Stepwise changes to a minibinder against a Cerasibacillus DUF1871 protein

The target was a DUF1871 domain-containing protein from Cerasibacillus.

Target sequence: MINKIATDIVKRHIDRWDPFDLLYLGAPDDEYDTEVEMIVKEFSRIQNENDLAEIIQDTFNKMFGTEQFTNEKCQPIALLIWQDILKAKK

Starting binder sequence: ELLRELYERFERRPELREKFRKAAAKAIWEIAERAAESGRSPREVREEIENALREKFEELASQ

Here is the predicted structure of the unmutated complex.
């Protein structure tokens, strides 16, 4: 079940993060939306920011055919997202 | 702006658009890593990035 609030939060943070500068270089606003959707689909299995960091890592490595994303690299953005998710539940 | 123009040319070829975004992301990351090693930001090497993206586009468009 996809949460609209979760989608908005994840999209806002992923777009700002823009890890490949694709949006900066002119890609359309929906550039990362598939990755956002994949991340949000896993939310029922996420219990903390570390779980979220793993999902972000796996999603971006898979979708871009790379291994450059690590849990450590994804932790900062995962923390920001997770904090906003927890705030929205209040 | 450059990616918007290139993406529009793949509008009816979604499999090539996906291949291009993968190739584009790889090229951007590699150029950014080299620039960081020399103390330059990716934005300082924007022309180099744009040239690489056009090259990858032409490679895929010729397939």
């Amino acid at each position: 079940m996809i949460n609209k609030i979760a989608t908005d939060i994840v999209k806002r943070h992923i777009d700002r993060w823009d890890p490949f500068d694709l949006l900066y270089l002119g890609a359309p606003d929906d550039e990362y939306d598939t990755e956002v959707e994949m991340i949000v689909k896993e939310f029922s299995r996420i219990q903390n920011e570390n779980d979220l960091a793993e999902i972000i890592q796996d999603t971006f490595n898979k979708m871009f055919g790379t291994e450059q994303f690590t849990n450590e690299k994804c932790q900062p953005i995962a923390l920001l997202i997770w904090q906003d998710i927890l705030k929205a539940k209040k | 702006e450059l990616l918007r123009e290139l993406y529009e040319r793949f509008e009816r070829r979604p499999e090539l658009r996906e291949k291009f975004r993968k190739a584009a992301a790889k090229a951007i990351w590699e150029i950014a890593e080299r620039a960081a090693e020399s103390g330059r930001s990716p934005r300082e090497v924007r022309e180099e990035i744009e040239n690489a993206l056009r090259e990858k586009f032409e490679e895929l468009a010729s397939q």

Every statement about binding rested on a prediction of the interface, with structures and outcomes alike computed rather than measured.

Step 1 introduced p.Pro42Phe into helix 3 of the starting binder, the first template, and predicted binding was unchanged. Pro42 had only grazed target Asp21, whereas the phenylalanine packed against target Asp21 and Tyr24. The extra contact brought no evident advantage, and the change was not kept.

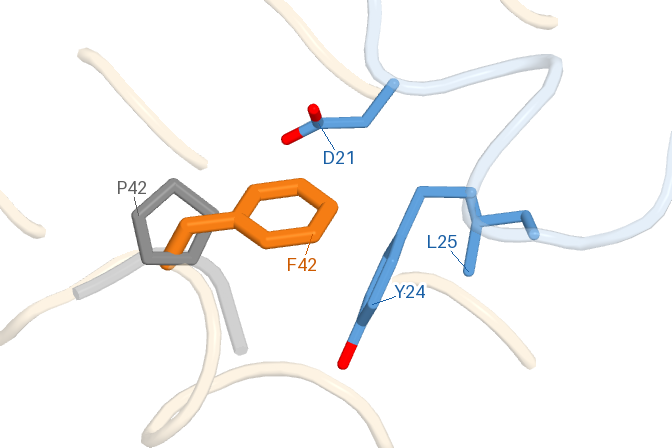
Binder p.Pro42Phe near target Asp21, Tyr24 and Leu25, with the old side chain in gray, the new one in orange and target residues in blue. Here and below, any dashes link polar atoms that lie close in one sampled model; a bond that most other predictions lack is treated as absent in the text.

Step 2 made p.Arg43Leu in helix 3, which left predicted binding unchanged. Arg43 had formed a salt bridge with target Asp21 and rested against target Tyr24, while leucine made no lasting contact. The ion pair apparently contributed little, as is common when water competes for the charges. The template kept Arg43.

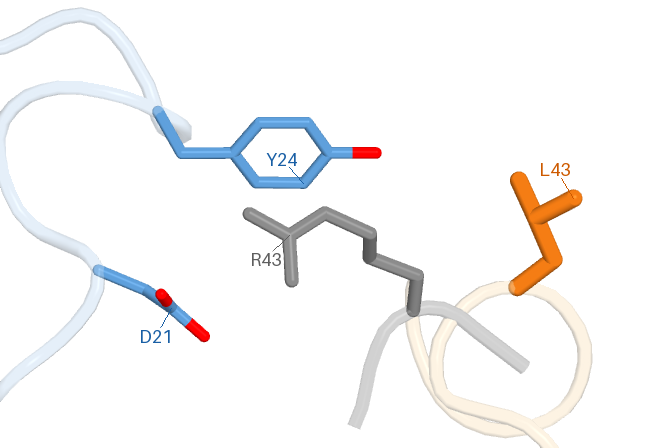
Binder p.Arg43Leu near target Asp21 and Tyr24.

Step 3 combined p.Lys22Gln in helix 2 with p.Pro42Ile in helix 3, and predicted binding was greatly improved. Lys22 had scarcely reached target Met63 and Phe64; the neutral amide of glutamine hydrogen-bonded to the Met63 backbone, and the side chain packed against Phe64. Binder Ile42 lay against target Asp21 and Tyr24. Elsewhere, binder Arg46 gained contact with target Leu25, binder Glu1 and Leu3 lost their backbone hydrogen bonds to that residue, and Leu3 left target Gly26. Similar packing at position 42 had not helped in step 1, but neither new residue was tested alone, so the gain belonged to the pair. This design became the template.

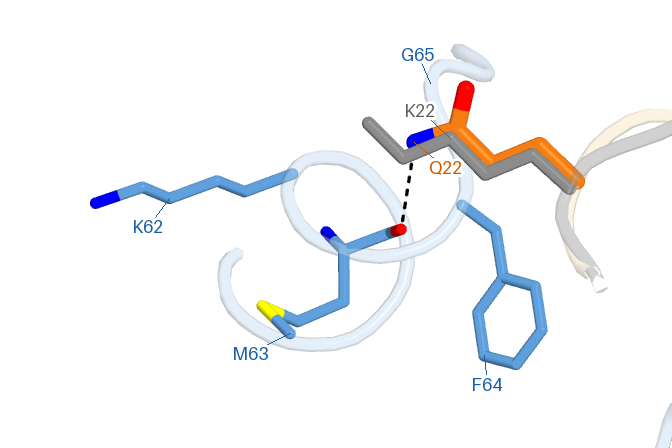
Binder p.Lys22Gln near target Lys62, Met63, Phe64 and Gly65.

In step 4, p.Ile28Val in helix 2 made no appreciable difference to predicted binding. Both side chains touched target Leu25, suggesting that a branched nonpolar residue one carbon smaller sufficed for this contact. Ile28 stayed in the template.

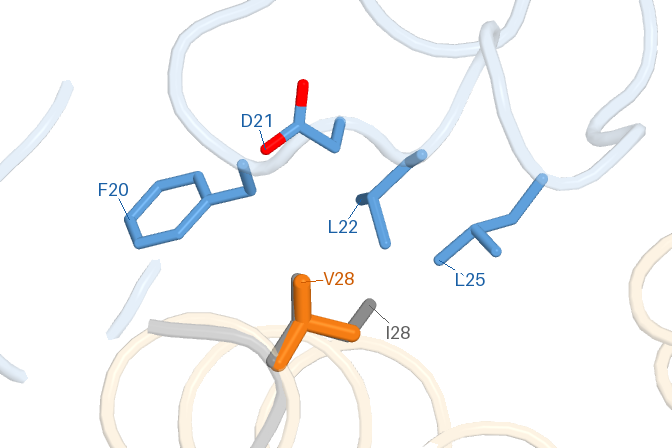
Binder p.Ile28Val near target Phe20, Leu22 and Leu25.

Step 5 placed p.Lys26Asn in helix 2 and improved predicted binding. Lys26 had no persistent partner on the target, whereas asparagine hydrogen-bonded to the backbone of target Phe64. A short amide probably suited this exposed backbone better than a long, flexible lysine, adding a second anchor beside binder Gln22. The change was carried forward.

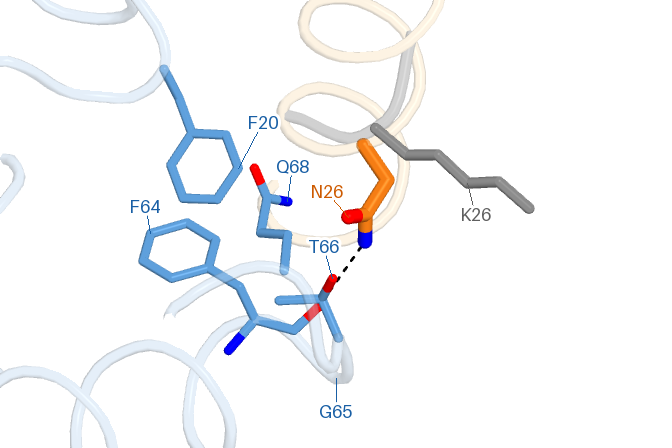
Binder p.Lys26Asn near target Phe64, Gly65, Thr66 and Gln68.

Step 6 paired p.Arg21Met with p.Gln22Ile in helix 2, and predicted binding was greatly reduced. In the template, Arg21 formed salt bridges with target Glu31 and Glu35, hydrogen-bonded to the Glu31 backbone and packed against Glu31 and target Phe64. Binder Gln22 held the backbone of target Met63. The variant could not be placed reliably on the target, so its contacts were unknown. Neither nonpolar replacement could have supplied those polar bonds, a plausible cause of the loss. Both changes were discarded.

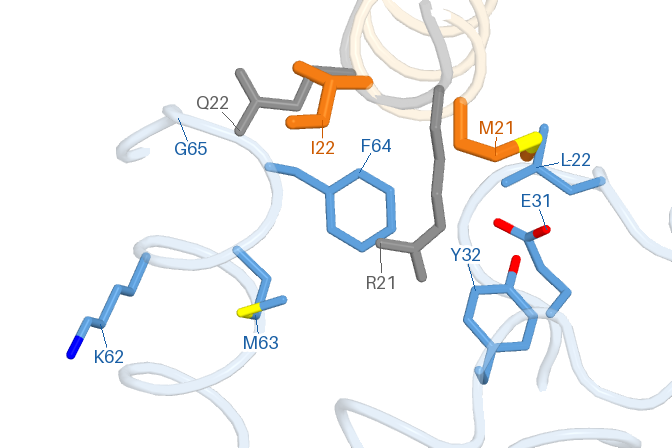
Binder p.Arg21Met and p.Gln22Ile near target Glu31, Tyr32, Met63 and Phe64.

Step 7 made p.Leu60Val near the end of helix 3, and predicted binding was improved. Neither leucine nor valine contacted the target consistently, so the contacts did not explain the result. Val60 entered the template.

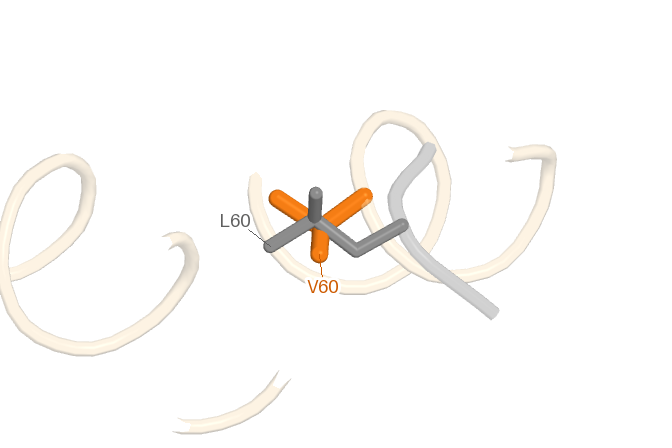
Binder p.Leu60Val, with no target residue close enough to be drawn.

In step 8, p.Tyr7Arg in helix 1 together with p.Ile28Val in helix 2 sharply reduced predicted binding. Tyr7 had lain against target Pro28 and Glu31 and hydrogen-bonded to the latter, and Ile28 had touched target Leu25. No dependable model of the new complex emerged. Because valine had been tolerated in step 4, albeit on an earlier template, suspicion fell on position 7. Neither change was kept.

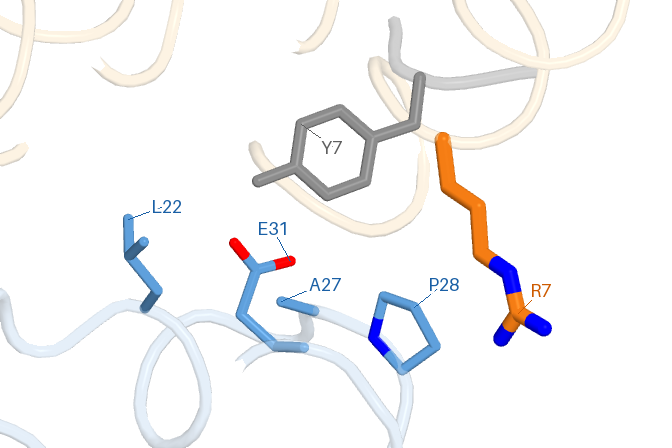
Binder p.Tyr7Arg near target Leu22, Ala27, Pro28 and Glu31.

Step 9 applied p.Tyr7Arg alone, and predicted binding was again greatly reduced. Arginine still touched target Pro28 and formed a salt bridge with target Glu31, in place of the tyrosine's packing and hydrogen bond there. This single change was therefore enough to cause a large loss. The site seemed to favor a rigid aromatic ring, which fits well against proline, over a flexible side chain of complementary charge. The template retained Tyr7.

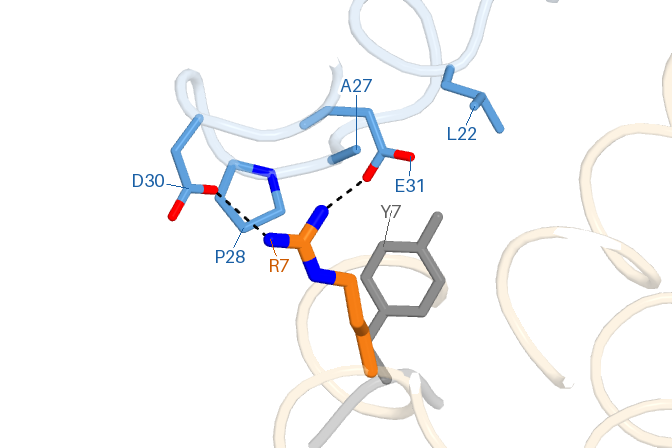
Binder p.Tyr7Arg near target Ala27, Pro28, Asp30 and Glu31.

Step 10 brought p.Glu18Asn and p.Arg21Lys into helix 2, with a large reduction in predicted binding. Glu18 had brushed target Met63, and asparagine made no stable contact. Lysine reproduced the arginine's salt bridges with target Glu31 and Glu35, its backbone hydrogen bond and its contact with target Phe64, and also packed against Glu31. Binder Leu3 gained contact with target Leu25, while binder Arg4 lost contact with target Pro28. These small differences did not account for so large a loss, which could not be assigned to either change. The template stood.

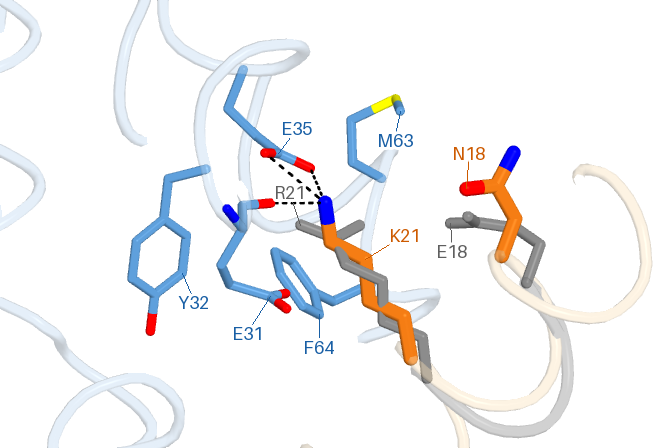
Binder p.Arg21Lys and p.Glu18Asn near target Glu31, Glu35, Met63 and Phe64.

Step 11 combined p.Leu3Val in helix 1 with p.Ile49Ala in helix 3, and predicted binding improved. Leu3 had packed against target Leu22 and Ala27; valine lay against target Leu25 and Ala27 and made a backbone-to-backbone hydrogen bond with Leu25. Alanine preserved the contact of Ile49 with that same leucine. In addition, binder Arg4 gained a backbone hydrogen bond to target Gly26, binder Arg46 packed against target Tyr24, and binder Leu53 reached target Leu25. The two smaller side chains may jointly have let this target loop settle closer to the binder. Both were carried forward.

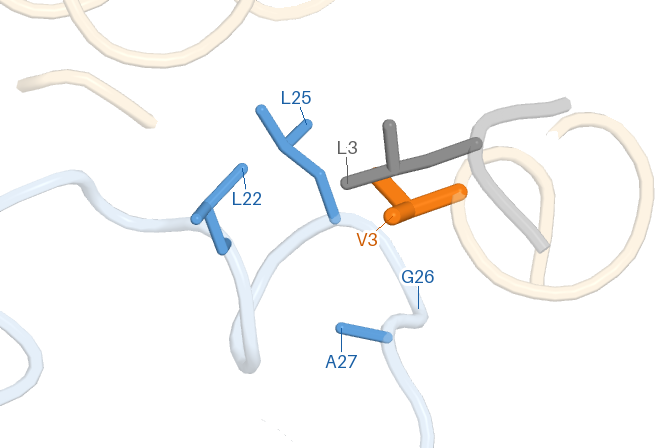
Binder p.Leu3Val near target Leu22, Leu25, Gly26 and Ala27.

In step 12, p.Arg21His in helix 2 and p.Arg46Lys in helix 3 greatly reduced predicted binding. Arg21 had bridged target Glu31 and Glu35, and Arg46 had both packed against and hydrogen-bonded to target Tyr24. The variant's position on the target was too uncertain to read contacts from. Histidine, shorter and mostly uncharged, was probably a poor partner for two glutamates, although the lysine could also have contributed. The pair was dropped.

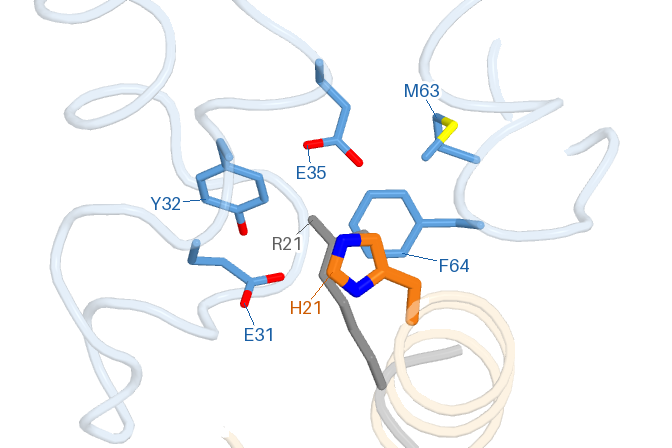
Binder p.Arg21His near target Glu31, Tyr32, Glu35 and Phe64.

Step 13 introduced p.Arg4Ala into helix 1, and predicted binding stayed about the same. Like arginine, alanine made a backbone hydrogen bond with target Gly26 and touched target Pro28, so the long charged side chain appeared dispensable. The template kept Arg4.

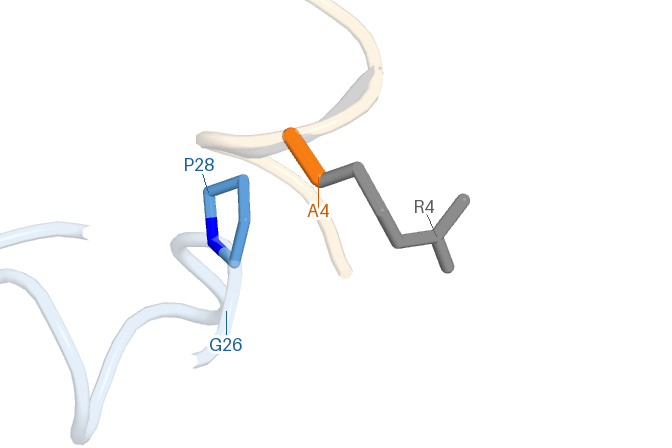
Binder p.Arg4Ala near target Gly26 and Pro28.

Step 14 made p.Ile42Leu and p.Leu53Trp in helix 3, and predicted binding was severely reduced. Ile42 had rested against target Asp21 and Tyr24, and Leu53 against target Leu25; the variant gave no trustworthy arrangement of the two chains. A bulky indole might have crowded the target loop, but an effect of the altered branching at position 42 could not be excluded. Neither change was adopted.

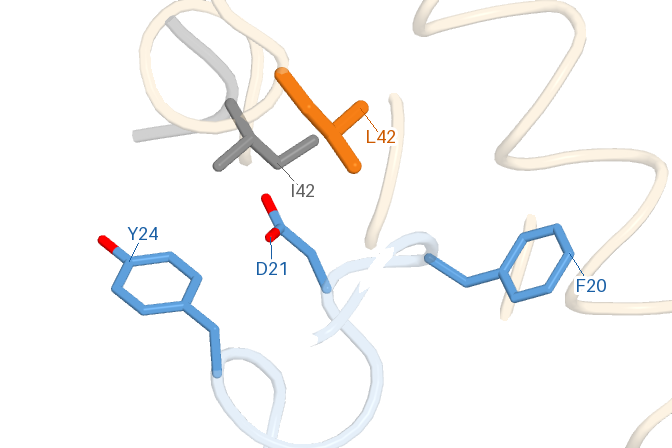
Binder p.Ile42Leu near target Phe20, Asp21 and Tyr24.

Step 15 paired p.Arg21Asn with p.Ile28Met in helix 2, which greatly reduced predicted binding. Asparagine still touched target Phe64 but lost the salt bridges to target Glu31 and Glu35 and the backbone hydrogen bond. Methionine kept the contact with target Leu25 and added target Phe20. Binder Val3 and Arg4 lost their backbone hydrogen bonds, and Val3 exchanged target Ala27 for Gly26. New contacts, of binder Tyr7 with target Ala27 and a salt bridge from binder Arg17 to target Asp30, evidently did not compensate. The missing polar bonds offered a likely explanation, though the two changes were not separated. The template was retained.

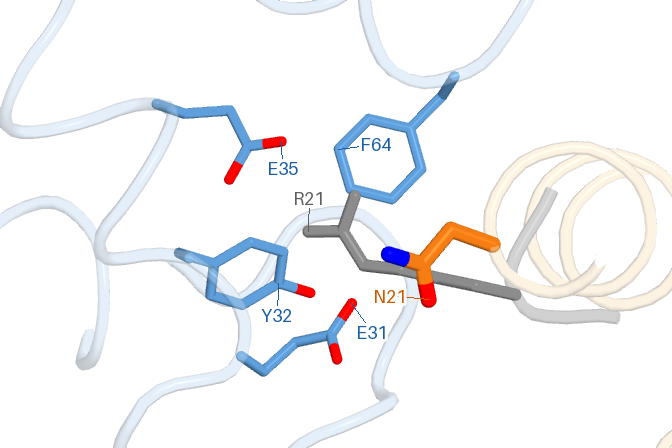
Binder p.Arg21Asn near target Glu31, Tyr32, Glu35 and Phe64.

In step 16, p.Ile28Phe in helix 2 accompanied p.Arg46His in helix 3, and predicted binding was greatly reduced. Ile28 had contacted target Leu25, and Arg46 had hydrogen-bonded to and packed against target Tyr24. The new complex could not be modelled with confidence. Phenylalanine may have been too large for a site that accepted isoleucine and valine, or histidine too short to hold the tyrosine. Both changes were set aside.

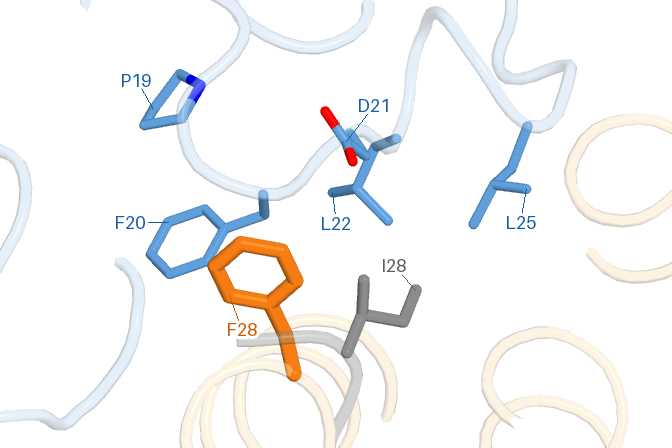
Binder p.Ile28Phe near target Pro19, Phe20, Leu22 and Leu25.

The best design overall was the template from step 11, carrying p.Leu3Val, p.Lys22Gln, p.Lys26Asn, p.Pro42Ile, p.Ile49Ala and p.Leu60Val. Its predicted binding was greatly improved over the start, and its interface was modelled with confidence.

Final binder sequence: ELVRELYERFERRPELREKFRQAAANAIWEIAERAAESGRSIREVREEAENALREKFEEVASQ

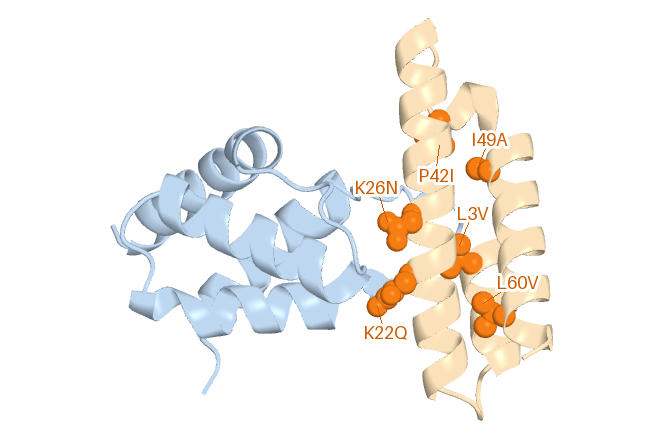
The whole final complex, with the target in pale blue, the binder in pale orange and side chains that differ from the start as orange spheres.

Taken together, the predictions favored a binder that held the target loop from Phe20 to Pro28 along with the neighboring acidic and aromatic patches. The backbone of binder residues 2 to 4 hydrogen-bonded to target Leu25 and Gly26, while aliphatic side chains at binder positions 3, 28, 49 and 53 surrounded Leu25. Binder Ile42, Arg43 and Arg46 covered target Tyr24. At the acidic patch, the favored residues were tyrosine at binder position 7, against target Pro28 and Glu31, and arginine at position 21, bridging target Glu31 and Glu35. Every variant lacking Arg21 fared far worse, although each also carried a second change. Neutral amides at binder positions 22 and 26 suited the backbone of target Met63 and Phe64. Binder Ala25 and Trp29 against the patch around target Phe20, and binder Glu33 paired with target Lys73, completed the modelled interface but were never varied.

The predictions tolerated the loss of arginine at binder positions 4 and 43, but disfavored trading the ring of Tyr7 for a positive charge. On the weaker evidence of paired changes, they also argued against replacing binder Arg21 or Arg46, and against placing large aromatic side chains at positions 28 and 53, beside target Leu25.